# Antibody swaps against a phage head-tail adapter

The surface this antibody Fv covered ran from the target's N-terminal loop across several strands to a short helix, mixing arginines with hydrophobic and acidic side chains. The target was a phage head-tail adapter protein from Alphaproteobacteria. All structures and binding outcomes here were computed, not measured.

Target: MPGKSLIERIRFERPVSASDGQGGRKDGWETVITCRAQYTRLRGSEMVLADRLEGIQATVIRVRSAAQTRAVTTDWRIVDDRTGETFNIRSSIETDDRIYIDFAAESGVAT

Starting antibody: VH: QITLKESGPTLVKPTQTLTLTCTFSGFSLSDDDVEVSWIRQPPGKALEWLASISSRDYKSYNPSLKSRLTVTKDTSKNQVVLTMTNMDPVDTATYYCAREDWDYFVYWGQGTLVTVSS VL: DIQMTQSPSSLSTSVGDRVTITCRASQDVAIDLAWYQQKPGKAPKLLIYDAKKLQSGVASRFSGSGSGTDFTFTISSLQPEDVATYFCQQGTLDRITFGQGTKLEIK

Backbone model:
């Protein structure tokens, strides 16, 4: 059966800066999108081995292309909705058939 | 052979909490990468998705009903449980559980009609 | 929230006729669109997934097309057993919504 490949749930969070009510600003994150995803961990890379020793994990995160996911930029972050694992987005590319977007992402949680 | 079956009360009074159990066989939420979802249908009206829970314990809820819904699972019993608080006559519907393979549903239970009235 | 609007809401036609039902999404859902058949007192049956792919065991007279926001479901030659209500469904992101349905009857 098709459809098992996007079994993870993620949140895309946008950086926000909001007034603290005293003339200053607070940095934070706003959840904008929750969606299904597929992870491909890059475990066969020598970079992945070195990153594991430093606690950095490279991952390709695939989601369906839609108006909402096409709006994500590299200053947003991805958070696993179950584990809290947090990924920095390095780049994104829509697949040639325009069905998916692949995010090149890195996390520092893997130690 | 994959099957799902809904069980629970067929009559509830307004303000009460509804608890429905989906018992399934032919797959496992501990061994398979699948989801079980709850979907309801008021008589003569459209289907409305309520909640989903995955084998990896990811949960999602219809945003308009999220404050009233809780979905849990018991993988040892092959069961998923839906709890819906503060029932109202407009919640009268047939409630289905179904197996979701990411975005769509091949396997459905027979459904159970829940009537909410005084 | 992504709303799905079907047209027509009901349709009455003859055995052997070509039937066309449309579904419009309020936002771009790419090809993440399914079609279901539901007979009275029964759960829905999946016919078409990913806009145009026929589910296993479904008759070849059923087909789907479209992408983005506009989708079409077709029965090439209506059979008596096709009397049912038909729904589209999207599941983009983690939110699932269904069309209001099209009731199909035979004259």
């Amino acid at each position: 059966m098709p459809g098992k490949s996007l079994i993870e749930r993620i949140r895309f969070e946008r950086p926000v800066s909001a007034s603290d009510g005293q003339g200053g600003r607070k940095d934070g994150w706003e959840t904008v999108i929750t969606c299904r995803a597929q992870y491909t961990r890059l475990r066969g890379s020598e970079m992945v081995l070195a990153d594991r020793l430093e606690g950095i994990q490279a991952t390709v995160i695939r989601v369906r292309s839609a108006a909402q996911t096409r709006a994500v930029t590299t200053d947003w972050r991805i958070v696993d909705d179950r584990t809290g694992e947090t990924f920095n987005i390095r780049s994104s590319i829509e697949t040639d058939d325009r069905i998916y977007i692949d995010f090149a992402a890195e996390s520092g949680v893997a130690t | 052979q994959i099957t799902l079956k809904e069980s629970g009360p067929t009559l509830v009074k307004p303000t009460q909490t509804l608890t429905l159990t989906c018992t399934f066989s032919g797959f496992s939420l501990s061994d398979d990468d699948v989801e079980v979802s709850w979907i309801r249908q008021p008589p003569g009206k459209a289907l409305e998705w309520l909640a989903s829970i995955s084998s990896r314990d990811y949960k999602s809820y219809n945003p308009s009903l999220k404050s009233r819904l809780t979905v849990t699972k018991d993988t040892s019993k092959n069961q998923v449980v839906l709890t819906m608080t503060n029932m109202d006559p407009v919640d009268t519907a047939t409630y289905y559980c179904a197996r979701e393979d990411w975005d769509y549903f091949v396997y459905w239970g027979q459904g159970t009609l829940v009537t909410v009235s005084s | 929230d992504i709303q799905m609007t079907q047209s027509p809401s009901s349709l009455s036609t003859s055995v052997g006729d070509r039937v066309t039902i449309t579904c419009r999404a309020s936002q771009d859902v790419a090809i993440d669109l399914a079609w279901y058949q539901q007979k009275p007192g029964k759960a829905p049956k999946l016919l078409i997934y990913d806009a145009k792919k026929l589910q296993s065991g479904v008759a070849s007279r059923f087909s789907g097309s479209g992408s983005g926001t506009d989708f079409t479901f077709t029965i090439s030659s209506l059979q008596p057993e096709d009397v049912a209500t038909y729904f589209c469904q999207q599941g983009t992101l983690d939110r699932i919504t269904f069309g209001q349905g099209t009731k199909l009857e035979i004259k």

H: and L: mark the antibody's heavy and light chains, each numbered sequentially. Target residues carry no prefix.

## The light chain around the helix

The first variant, L:D28L, replaced a CDR-L1 aspartate that formed a salt bridge with R70 on the helix. Predicted binding was weaker, and the starting design remained the current lead. The leucine could not be placed reliably, but losing the charge pair was a plausible cause.

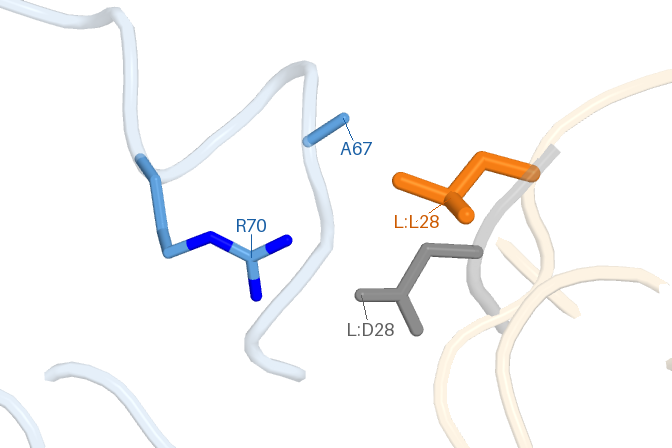
L:D28L near A67 and R70, with the old side chain gray, the new one orange and target residues blue. In every panel, a dashed line is a polar contact in that particular model; only those that persist from model to model count as bonds in the text.

L:I31L reshaped a side chain that rested against I99. The modelled interface improved, and this variant became the current lead. Leucine reached R98 as well as I99, while L:D28 gained contact with A67 and L:D50 with I99. Moving the branch point farther from the backbone probably suited this target loop.

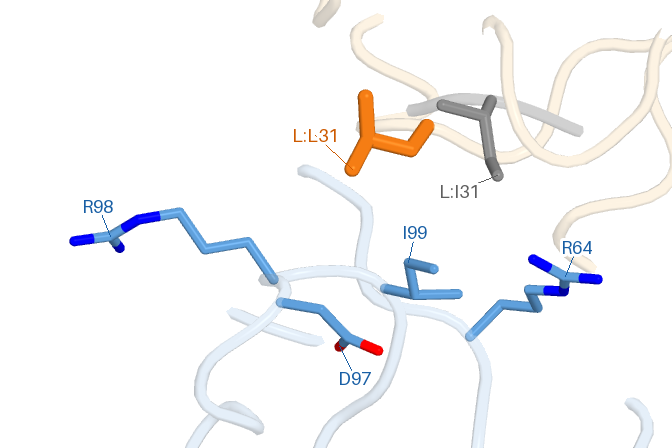
L:I31L beside R64, D97, R98 and I99.

L:D28F put an aromatic ring where aspartate paired with R70 and made a backbone hydrogen bond to A67. Predicted affinity fell, so aspartate stayed. Phenylalanine lay against A66, A67 and R70 without either polar interaction, suggesting that added surface could not replace them.

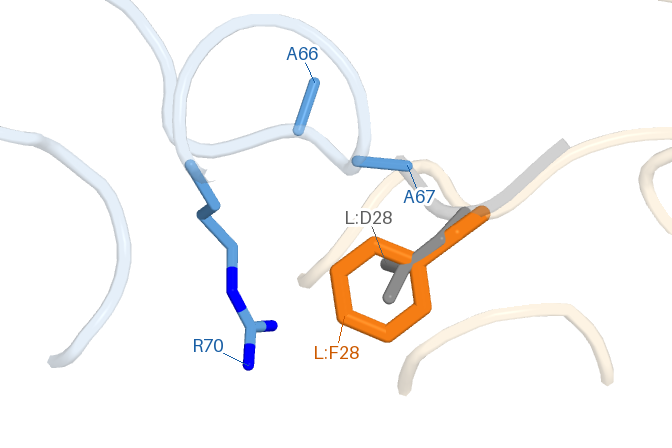
L:D28F with A66, A67 and R70.

In CDR-L3, L:T92L exchanged a threonine that touched A66. The prediction was essentially unchanged, and the swap was not kept. Leucine also touched A66, so either side chain apparently served, although L:Q27 lost its hydrogen bond to Q68 and H:W102 gained one to the K4 backbone.

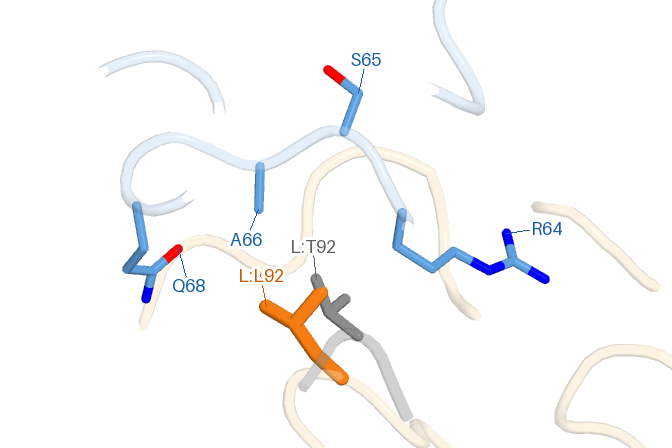
L:T92L among R64, S65, A66 and Q68.

## The strand arginines R64 and R36

L:D32E lengthened an acid that formed a salt bridge with R64. It came out behind the current lead in the prediction. Glutamate still touched R64 but no longer made the bridge, probably because the extra methylene carried its charge out of position.

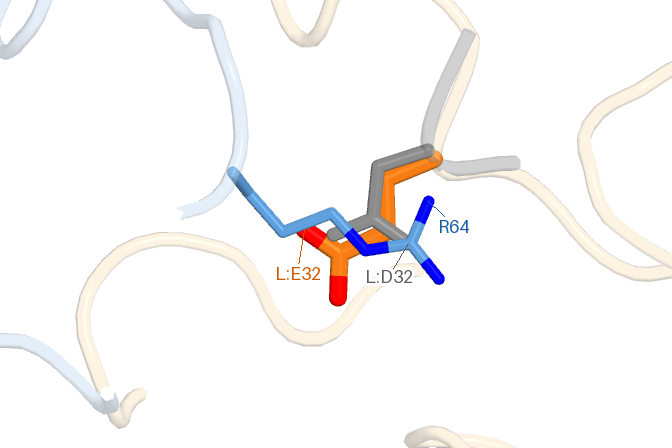
L:D32E next to R64.

H:S54R replaced a small CDR-H2 serine that only grazed I7. The modelled interface deteriorated, and serine was retained. The new arginine lay against R36, bringing positive charges together, so repulsion was a likely cause. H:Y58 also lost contact with I7 and E8.

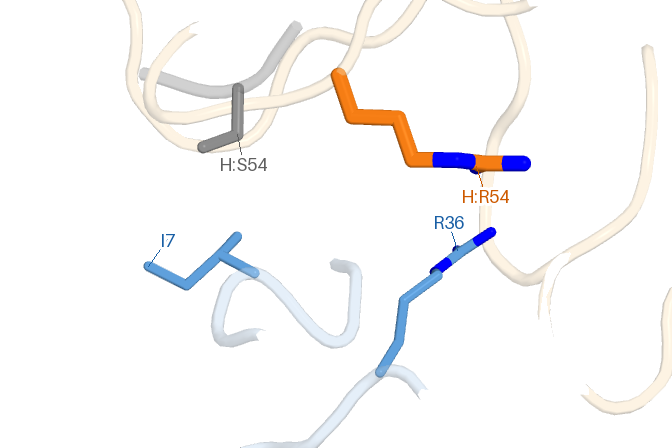
H:S54R with I7 and R36.

L:I96V trimmed a side chain at the fringe of R36. Predicted affinity held steady, and the current lead stood. Valine was similarly peripheral, which may explain why the missing methyl group mattered little.

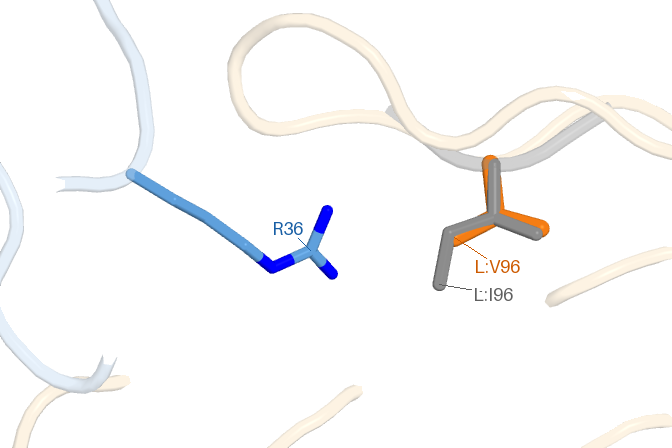
L:I96V near R36.

## The N-terminal loop and the helix

H:D33Q neutralized a CDR-H1 aspartate that paired with K4, touched I7 and made a backbone hydrogen bond with S5. Predicted binding stayed about the same, and the swap was set aside. Glutamine kept the I7 contact and a backbone bond to S5, suggesting that the lost salt bridge contributed little.

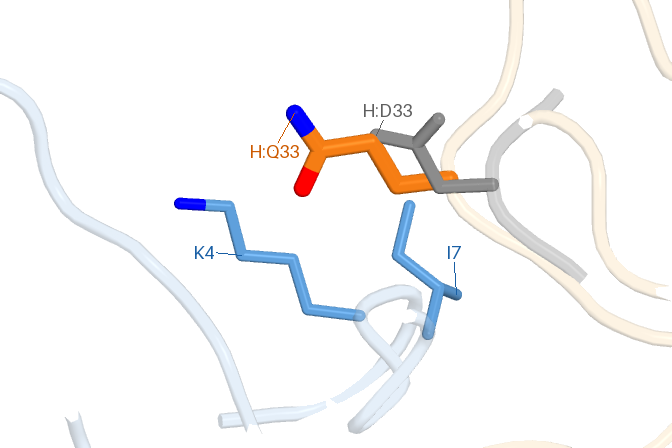
H:D33Q beside K4 and I7.

L:D28R reversed the charge of the aspartate that engaged A67 and R70. Predicted affinity fell sharply, and the variant was dropped. The arginine's placement was uncertain, but it would have traded attraction to R70 for possible repulsion. Together with leucine and phenylalanine, it pointed to a preference for an acid here.

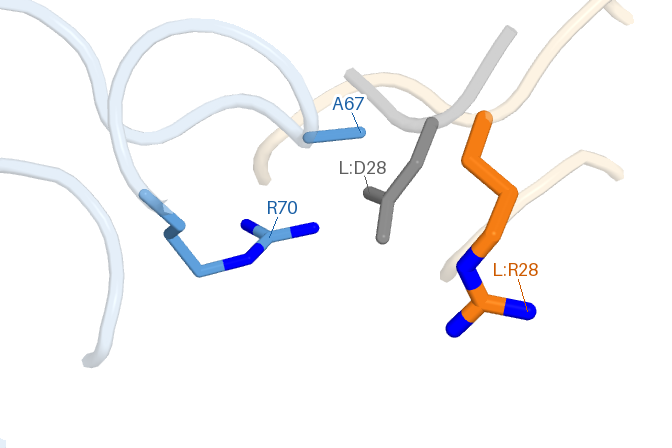
L:D28R near A67 and R70.

## Across the strands

H:S60F enlarged a CDR-H2 serine that scarcely reached R9. The variant came out ahead in the prediction and became the current lead, carrying L:I31L with it. Phenylalanine contacted both R9 and R36, plausibly helping because aromatic rings sit favorably against arginine's flat, charged end. Elsewhere, H:D103 gained a hydrogen bond to the backbone of the target's L6, while H:E100 lost its salt bridge to R36.

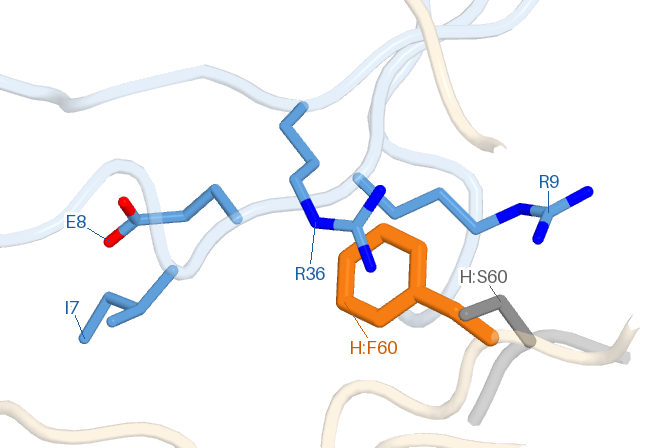
H:S60F with I7, E8, R9 and R36.

L:D32V put a hydrophobic side chain in place of the aspartate paired with R64. Predicted binding was much weaker, so aspartate stayed. Valine touched R64 but could not balance its charge, and H:Y104 lost its hydrogen bond to the same arginine. As with glutamate, the missing salt bridge was a likely cause.

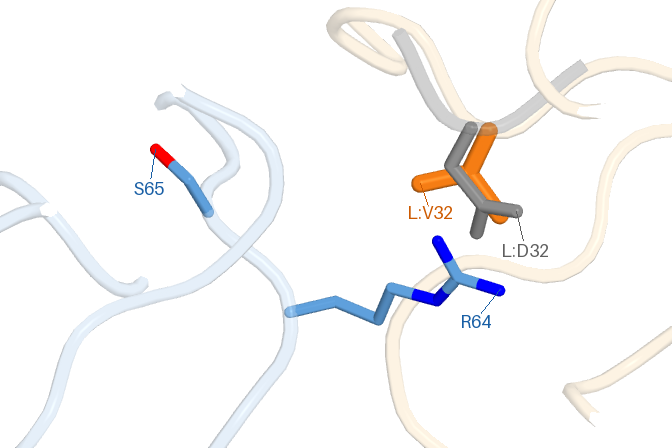
L:D32V beside R64 and S65.

L:L93W replaced a leucine that sat against C35 and Q68 and shared a backbone hydrogen bond with R36. The modelled interface deteriorated markedly, and the swap was discarded. Tryptophan spread across I33, C35, A66, Q68 and T69, but the backbone bond disappeared and CDR-H2 contacts rearranged. Its bulk may have shifted how the whole antibody sat.

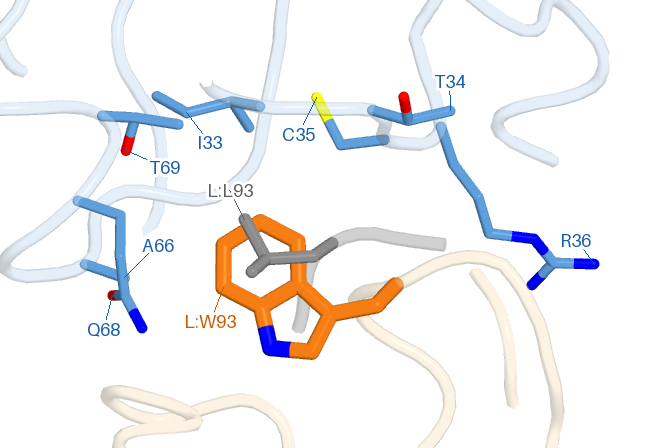
L:L93W among I33, C35, R36, A66, Q68 and T69.

## The loops at S65 and R82

L:A30G removed a methyl group that rested on S65. Predicted affinity rose, making this variant the current lead. Glycine only skimmed S65, A66 and R70, while H:D103 gained contact with the target's S5 and L6 and lost a hydrogen bond to Y100. The local contacts did not explain the gain, though a more flexible backbone may have helped CDR-L1 settle.

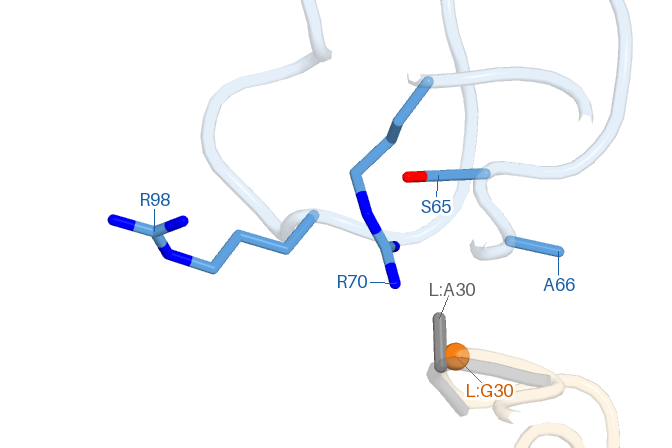
L:A30G near S65, A66, R70 and R98.

H:Y58R exchanged a tyrosine that lay across I7, E8, R9 and R82 and hydrogen-bonded to D80. The swap was predicted to weaken binding and was not kept. Arginine formed salt bridges with E8 and D80, but covered less of the patch and approached the positive R82. Those costs probably outweighed the new charge pairs.

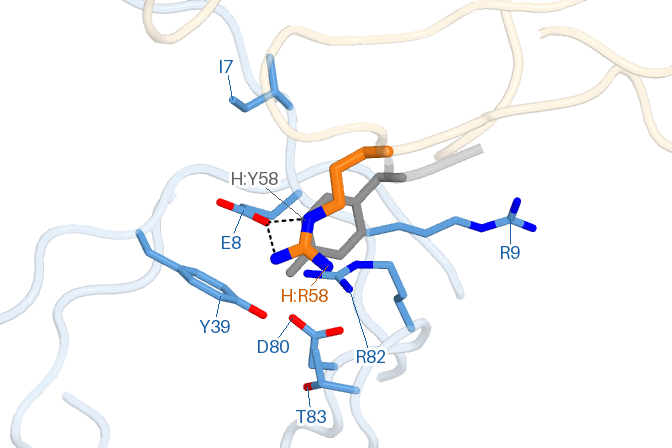
H:Y58R with I7, E8, R9, D80 and R82.

H:R56H replaced an arginine that touched I7 and made a backbone hydrogen bond with R82. The prediction came out roughly level, leaving the current lead in place. Histidine preserved both interactions, so arginine's length and charge seemed dispensable.

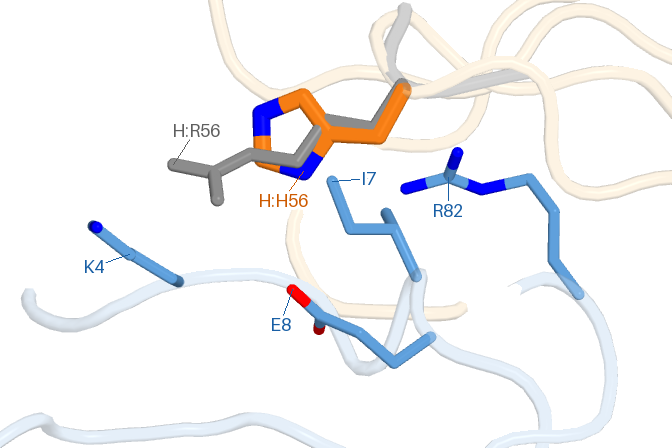
H:R56H beside K4, I7, E8 and R82.

## The whole interface

The best design combined L:I31L, H:S60F and L:A30G. Its predicted binding was far stronger than that of the start, and its interface was modelled with confidence.

Best design: VH: QITLKESGPTLVKPTQTLTLTCTFSGFSLSDDDVEVSWIRQPPGKALEWLASISSRDYKFYNPSLKSRLTVTKDTSKNQVVLTMTNMDPVDTATYYCAREDWDYFVYWGQGTLVTVSS VL: DIQMTQSPSSLSTSVGDRVTITCRASQDVGLDLAWYQQKPGKAPKLLIYDAKKLQSGVASRFSGSGSGTDFTFTISSLQPEDVATYFCQQGTLDRITFGQGTKLEIK

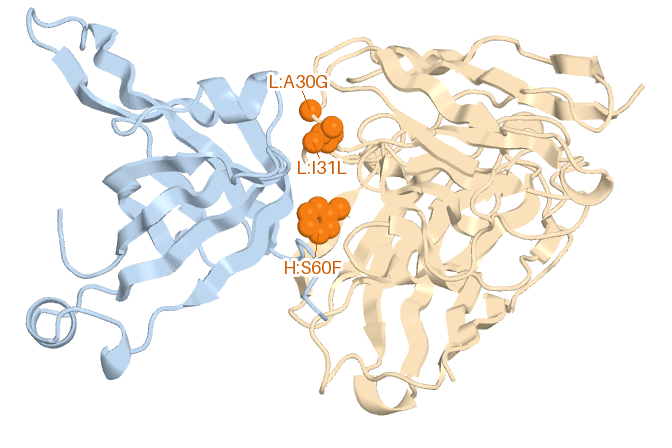
The final complex, with the target pale blue, the antibody pale orange and side chains that differ from the start as orange spheres.

The predictions favored aspartates at L:28 and L:32, facing R70 and R64, and aromatic rings at H:58 and H:60, covering the strands around D80, R9 and R36. They also favored leucine at L:31 against R98 and I99, leucine at L:93 against C35 and Q68, and glycine at L:30. H:33, H:56, L:92 and L:96 each tolerated the alternative tried.

The changes to avoid, by the same predictions, were removing either key aspartate, lengthening the one facing R64, placing arginine at H:54 or H:58 beside the target's own arginines, and crowding L:93 with tryptophan. In these models, extra contact did not make up for losing a well-placed polar bond at L:28 or L:93.